Scientist: The target is a cytochrome b5 heme-binding domain-containing protein from land plants: MASIGDISAAQLSRYNGTNDALPILVAIRGKIYDVTSGKSFYGPGGSYAMFSGKDASRALAKMSTKQEDVVADLDGLTDKEIGVLDDWDRKFAAKYPVVGRVTDS

The starting nanobody, numbered sequentially along its chain, is: EVQLLESGGGEVQPGGSLRLSCAASGFTISSYFMSWYRQAPGKQREWVSVINRNGSTMYAESVKGRFTISRDNAKNTLYLQMSSLRAEDTAVYYCVREVGPDDDDEGSLEDYWGQGTLVTVKP

The two are predicted to dock like this:
Amino acid sequence: MASIGDISAAQLSRYNGTNDALPILVAIRGKIYDVTSGKSFYGPGGSYAMFSGKDASRALAKMSTKQEDVVADLDGLTDKEIGVLDDWDRKFAAKYPVVGRVTDS
Amino acid sequence: EVQLLESGGGEVQPGGSLRLSCAASGFTISSYFMSWYRQAPGKQREWVSVINRNGSTMYAESVKGRFTISRDNAKNTLYLQMSSLRAEDTAVYYCVREVGPDDDDEGSLEDYWGQGTLVTVKP
Repeated sequence: MASIGDISAAQLSRYNGTNDALPILVAIRGKIYDVTSGKSFYGPGGSYAMFSGKDASRALAKMSTKQEDVVADLDGLTDKEIGVLDDWDRKFAAKYPVVGRVTDS
Repeated sequence: EVQLLESGGGEVQPGGSLRLSCAASGFTISSYFMSWYRQAPGKQREWVSVINRNGSTMYAESVKGRFTISRDNAKNTLYLQMSSLRAEDTAVYYCVREVGPDDDDEGSLEDYWGQGTLVTVKP
């Protein structure tokens, strides 16, 4: 569970569970969580696999599993949706270690 | 004492419907993310659906359009309405209280799992 430092969204995409030698990572509000302990959910074929190797911020705020929503962009979200995202972020922080940050603007 | 008691499982024909219930005690169901998970024999456990504290819902792609998560806060009970059931939906279904926010100290540091209820969709 060593830190991976700051990486780009393109670099993050490698950590999607398809390579057993790599951890599985999900980014939320720029923080990168190591979700490898949840491999049954985040690994290939898992019910959360669409989030793996990606920034899930918008998708979690909207409670969406649509591929187009699995992005960092929060423009246009309501205060309620931001509150939902903050609840998800707290839930991830209680379960998974933070191992880095996403550098993309 | 926190308890989650699932019920409503059973055998059903393909295309059929079932409603699962999860009676919660020892905590207020609307204060937590509440989820359904399932595990088919020989398979890994799979997330099915979640309802967050404000009532917003999210579904796994495999069940979207067929399953509906809901809750009755007065009865402190979580539900999963399942329709258009298929053989691949055969599994033990678990009610789960997800780990809570930092300011909820009691029981919030780990997910709490019910014992499960079996759903069998006949071939």

Colleague: All structures and binding outcomes here are computed, not measured.

Scientist: Does Met58Trp, in the binder's CDR2, tend to improve or spoil binding?

Colleague: It is predicted to spoil it badly. Met58 lies against the target's Met63, Thr65 and Trp88, whereas the tryptophan variant has no reliable bound arrangement. A rigid double ring may not fit where flexible methionine does. The starting design remains our template, the best so far.

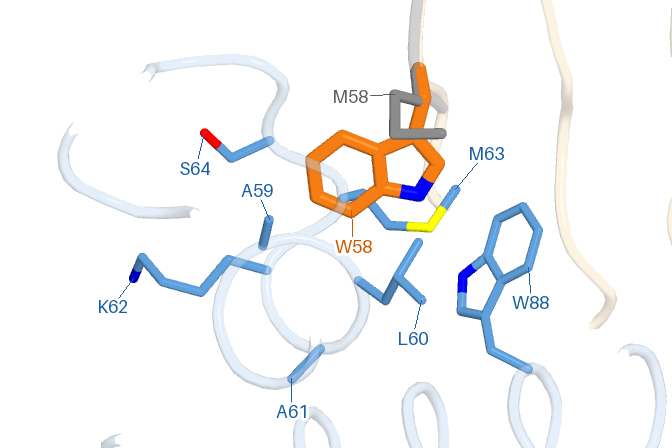
Met58Trp overlaid on the template's pose near target Met63, Ser64 and Trp88, with the old side chain gray, the new one orange and target residues blue. The close-ups each come from a single predicted structure, whose polar contacts are dashed; a bond that most other predictions lack is treated as absent in the text.

Scientist: Is Val99Asn, in CDR3, an improvement or a regression over the template?

Colleague: A predicted regression. Val99 rests against the target's Lys95, and with asparagine the binder's placement becomes uncertain. Lysine has a long hydrocarbon stem, which probably suits a nonpolar neighbor better than an amide.

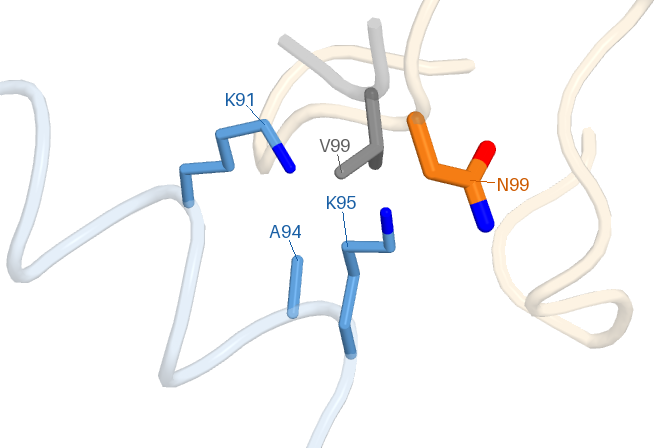
Val99Asn beside target Lys91, Ala94 and Lys95.

Scientist: Is Thr57Lys/Met58Thr, in CDR2, likely to hurt the interaction?

Colleague: Yes, it is expected to hurt. Thr57 only grazes the target's Met63, while Met58 reaches target Met63, Thr65 and Trp88. The variant cannot be placed with confidence. Threonine may be too short to replace methionine, but the added lysine could also be responsible.

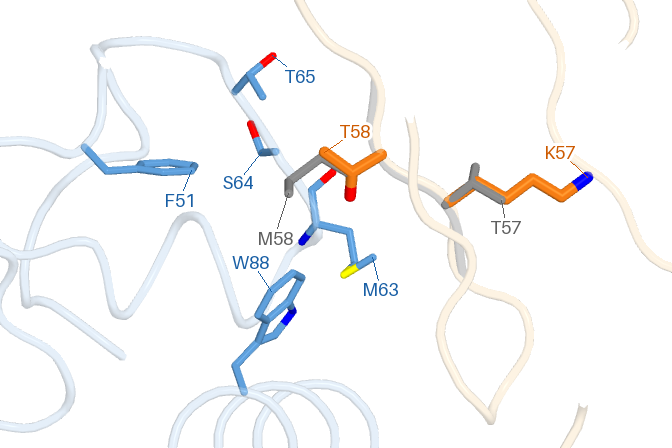
Thr57Lys/Met58Thr overlaid on the template's pose near target Met63, Thr65 and Trp88.

Scientist: Does Asn52Met, also in CDR2, improve binding or spoil it?

Colleague: It spoils predicted binding severely. Asn52 just brushes the target's Met63 and Val84, and no dependable complex emerges with methionine. Those neighbors are hydrophobic, but there may be too little room for a longer side chain.

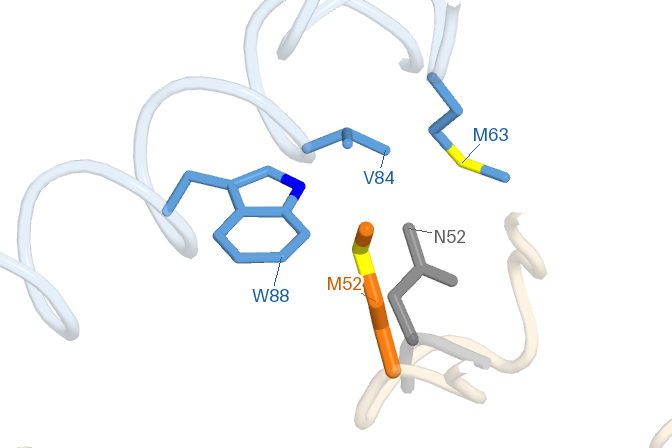
Asn52Met with target Met63, Val84 and Trp88.

Scientist: Is the CDR2 pair Val50Ile/Ser56Asn a step forward or back?

Colleague: A step forward in the predictions, so it becomes the template. Ile50 meets the target's Trp88 as valine did, and Asn56 meets target Met63 as serine did. Slightly larger side chains may fill the same spaces more snugly, though neither change can be credited alone.

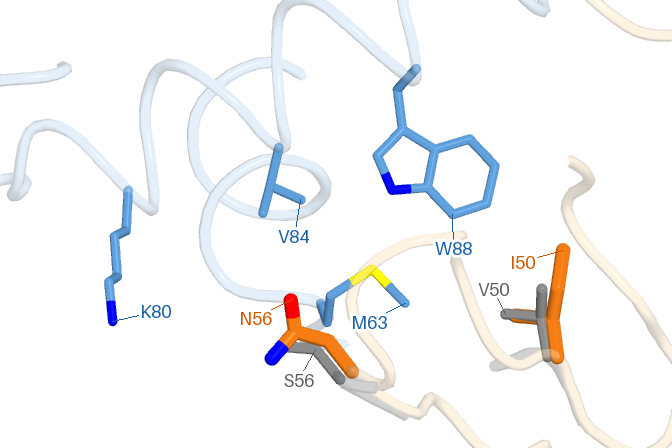
Val50Ile/Ser56Asn among target Met63, Val84 and Trp88.

Scientist: Would Asn54Phe, in the same loop, hurt the interaction?

Colleague: No, it is predicted to help, and it joins the template. Asn54 hardly reaches the target's Val84, whereas phenylalanine settles against it. Covering that nonpolar helix residue with an aromatic ring plausibly explains the gain.

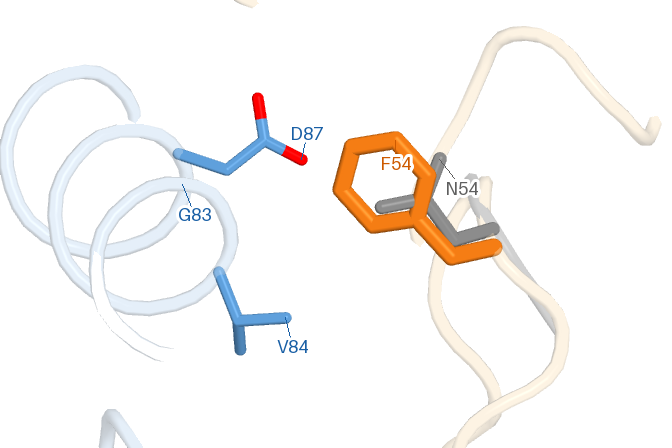
Asn54Phe beside target Gly83, Val84 and Asp87.

Scientist: Does Ile50Val/Phe54Tyr/Glu106Pro tend to improve or spoil binding?

Colleague: It spoils modelled binding. Val50 still touches the target's Trp88, Tyr54 still touches its Val84, and CDR3 position 106 has no lasting contact before or after. The cost could lie in the smaller valine, the added hydroxyl or proline's constraint on the loop, which this trial cannot separate.

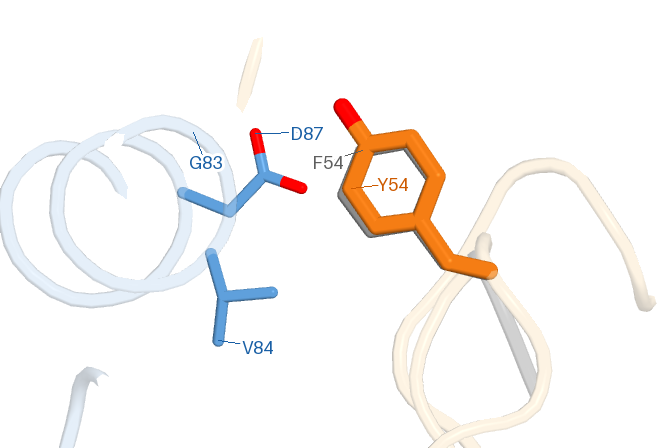
Phe54Tyr beside target Gly83, Val84 and Asp87.

Scientist: Is Ile29Phe, in CDR1, an improvement or a regression?

Colleague: A computed regression. Neither side chain steadily touches the target. Elsewhere, the binder's Val99 gains a backbone hydrogen bond to target Lys91, so the contacts don't explain the decline.

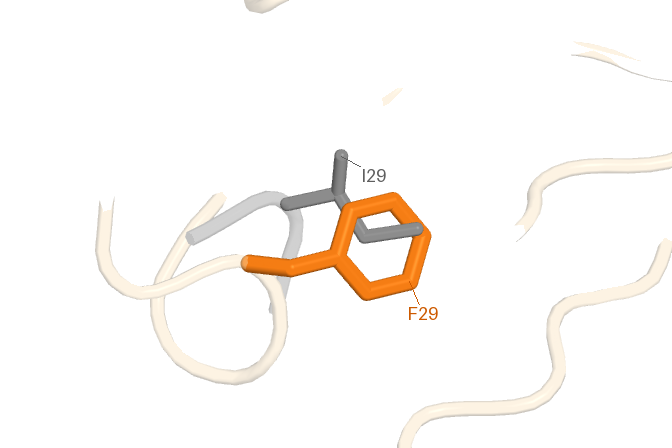
Ile29Phe, with no target residue close enough to show.

Scientist: Is Tyr32Ile, also in CDR1, likely to hurt?

Colleague: No, the predicted interaction stays about the same, and the template is unchanged. Neither residue engages the target consistently. The binder's framework Trp47 picks up contact with target Phe41 and a hydrogen bond to target Tyr48, without any clear benefit.

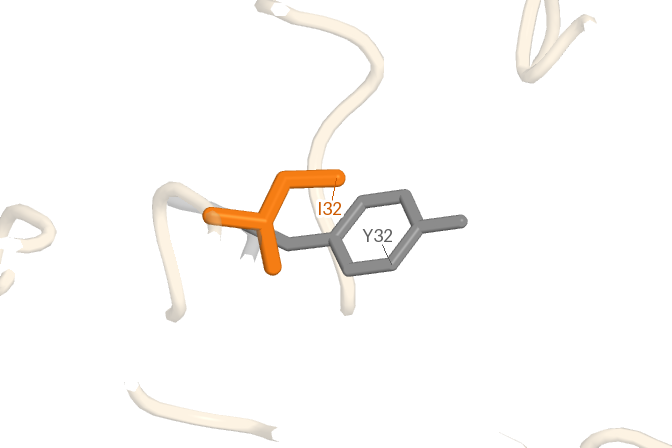
Tyr32Ile, with no target residue within drawing range.

Scientist: Does Thr57Tyr/Met58Leu/Asp111Asn improve or spoil binding?

Colleague: It is expected to spoil it greatly. In the template, Thr57 skims the target's Met63, Met58 nestles against its Met63, Thr65 and Trp88, and CDR3's Asp111 forms a salt bridge with its Lys95. The variant finds no convincing position. Asparagine removes the bridging charge, leucine adds a branch and tyrosine adds bulk, and any of these could contribute.

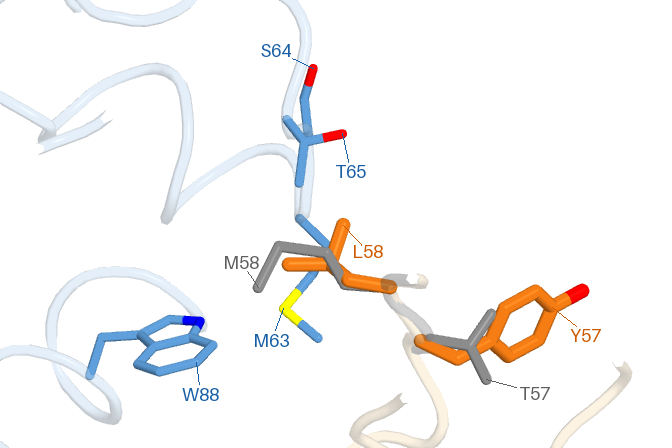
Thr57Tyr/Met58Leu overlaid on the template's pose near target Met63, Thr65 and Trp88.

Scientist: Is Glu98Asp, in CDR3, a gain or a loss against the template?

Colleague: A large predicted loss. Both acids lie against the target's Lys91 and form a salt bridge with it. However, the binder's Val99 moves its contact from target Lys95 to Lys91, and binder Gly100 gains a backbone hydrogen bond to target Arg90. The shorter acid may keep its bridge only by pulling the loop into a less favorable position.

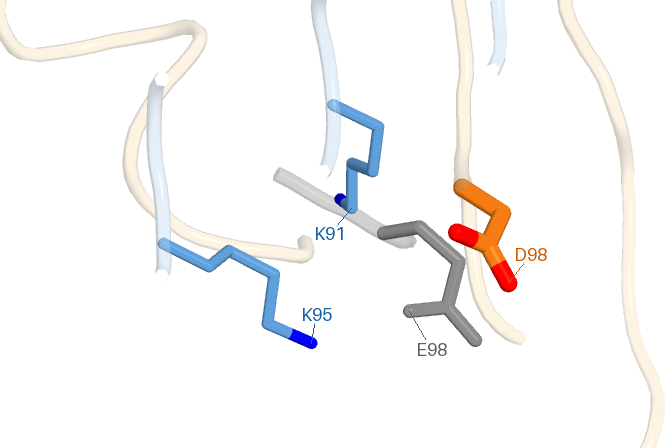
Glu98Asp with target Lys91 and Lys95.

Scientist: Is Glu98Gln/Asp103Trp/Asp111Ala, all in CDR3, likely to hurt?

Colleague: Yes, severely, according to the prediction. Glu98 and Asp111 pair with the target's Lys91 and Lys95 respectively, and Asp103 lightly touches its Arg90. With the replacements, no trustworthy complex appears. Removing acids opposite this positively charged helix is a likely cause, although tryptophan's bulk could matter too.

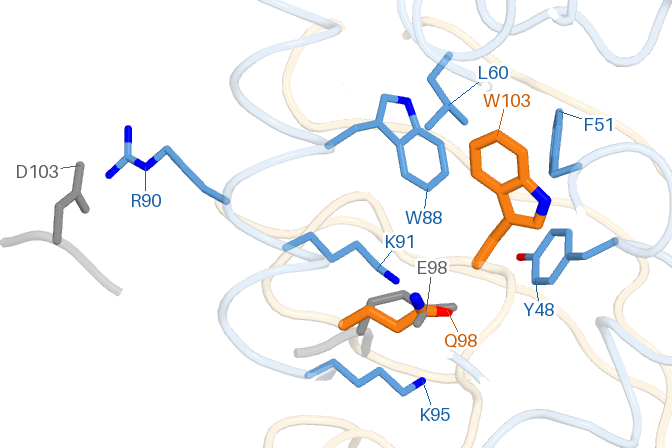
Glu98Gln/Asp103Trp overlaid on the template's pose, with target residues including Arg90, Lys91 and Lys95.

Scientist: Does Arg53Phe, in CDR2, tend to improve or spoil binding?

Colleague: It spoils computed binding badly. Arg53 makes a salt bridge with the target's Asp87, and the phenylalanine variant has no well-defined placement. A ring suits neighboring position 54, opposite a valine, but here it probably leaves an acid without its partner.

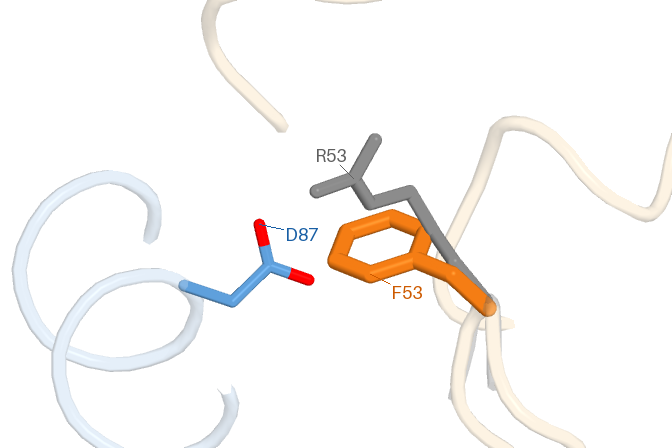
Arg53Phe overlaid on the template's pose beside target Asp87.

Scientist: Is Tyr32Ile/Leu109Val/Asp111Glu an improvement or a regression?

Colleague: A predicted improvement, and all three changes enter the template. Glu111 keeps the salt bridge that aspartate made with the target's Lys95. Binder positions 32 in CDR1 and 109 in CDR3 have no persistent target contact either way. Glutamate's longer reach may ease the pairing, and Tyr32Ile alone was neutral, but Leu109Val or the combination could also be responsible.

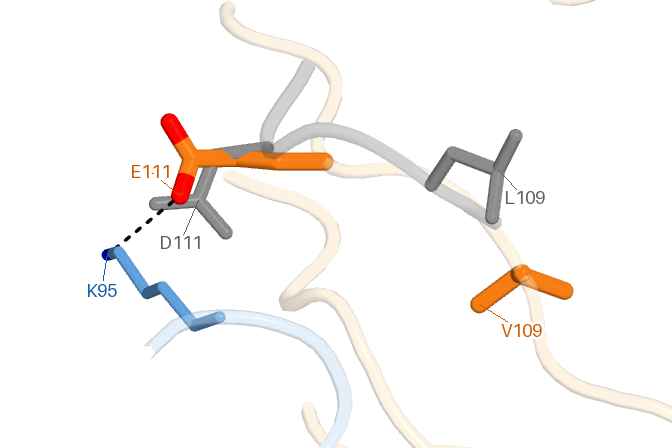
Leu109Val/Asp111Glu with target Lys95.

Scientist: Would Asn52Lys/Val99Gln hurt the interaction?

Colleague: Yes, it is expected to hurt a great deal. Asn52 sits at the edge of the target's Met63 and Val84, while Val99 leans on its Ala94 and Lys95. How the variant would sit is unclear. This echoes the earlier trials with a longer residue at 52 and an amide at 99, though their shares here are unknown.

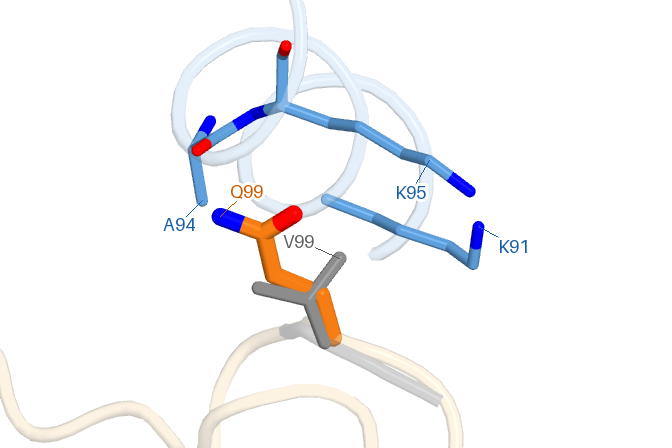
Val99Gln overlaid on the template's pose near target Lys91, Ala94 and Lys95.

Scientist: Does Ile29Phe/Ser30Pro/Ile50Val improve or spoil binding?

Colleague: It spoils predicted binding by a wide margin. CDR1 positions 29 and 30 make no stable target contact in either design, and Val50 meets the target's Trp88 as isoleucine did, so the contacts leave the drop unexplained. Ile29Phe was unfavorable alone, and a proline in the loop or looser packing at 50 might add to that.

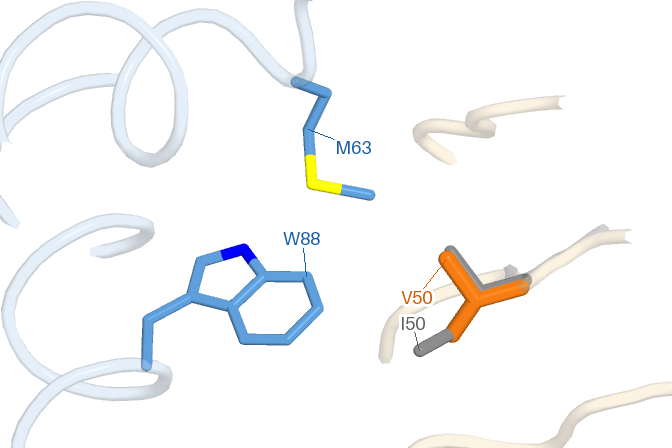
Ile50Val beside target Met63 and Trp88.

Scientist: Which design is best overall?

Colleague: The one carrying Tyr32Ile/Val50Ile/Asn54Phe/Ser56Asn/Leu109Val/Asp111Glu. Its complex is modelled with confidence, and it is predicted to bind far better than the start: EVQLLESGGGEVQPGGSLRLSCAASGFTISSIFMSWYRQAPGKQREWVSIINRFGNTMYAESVKGRFTISRDNAKNTLYLQMSSLRAEDTAVYYCVREVGPDDDDEGSVEEYWGQGTLVTVKP

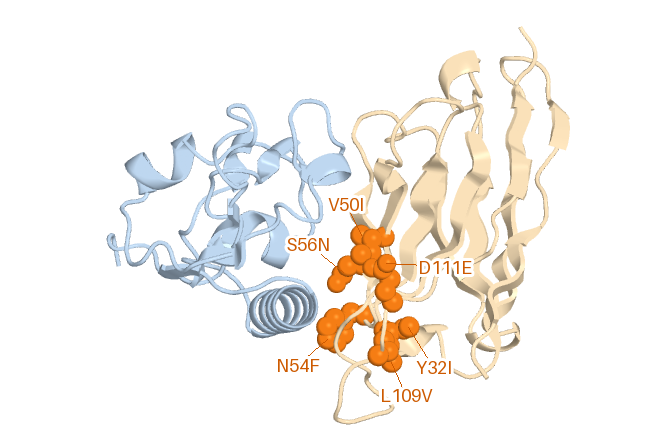
The whole final complex, with the target pale blue, the binder pale orange and side chains that differ from the start as orange spheres.

Scientist: What does this target want from a binder?

Colleague: The predictions favor a closely fitted, largely nonpolar CDR2 surface. The binder's Ile50 meets target Trp88, its Phe54 covers target Val84, and its flexible Met58 spans target Met63, Thr65 and Trp88. Binder Asn56 also touches that methionine.

They also favor matched charges along the target's helix: binder Arg53 opposite target Asp87, and glutamates at binder positions 98 and 111 opposite target Lys91 and Lys95. The binder's small, nonpolar Val99 lies along the same helix, as do its Phe33 and Pro101.

The framework takes part too, with Tyr37, Gln44, Arg45 and Trp47 against the target's Ser40, Phe41, Ser47 and Tyr48, and Lys64 hydrogen-bonded to target Thr65. No trial varies these residues, or binder Phe33 and Pro101, so their tolerance for change is unknown.

The predictions argue against tryptophan at binder position 58, long side chains at 52, amides at 99, a shorter acid at 98 and the loss of charged partners. They also disfavor phenylalanine at 29, a reminder that a residue can matter without steadily touching the target.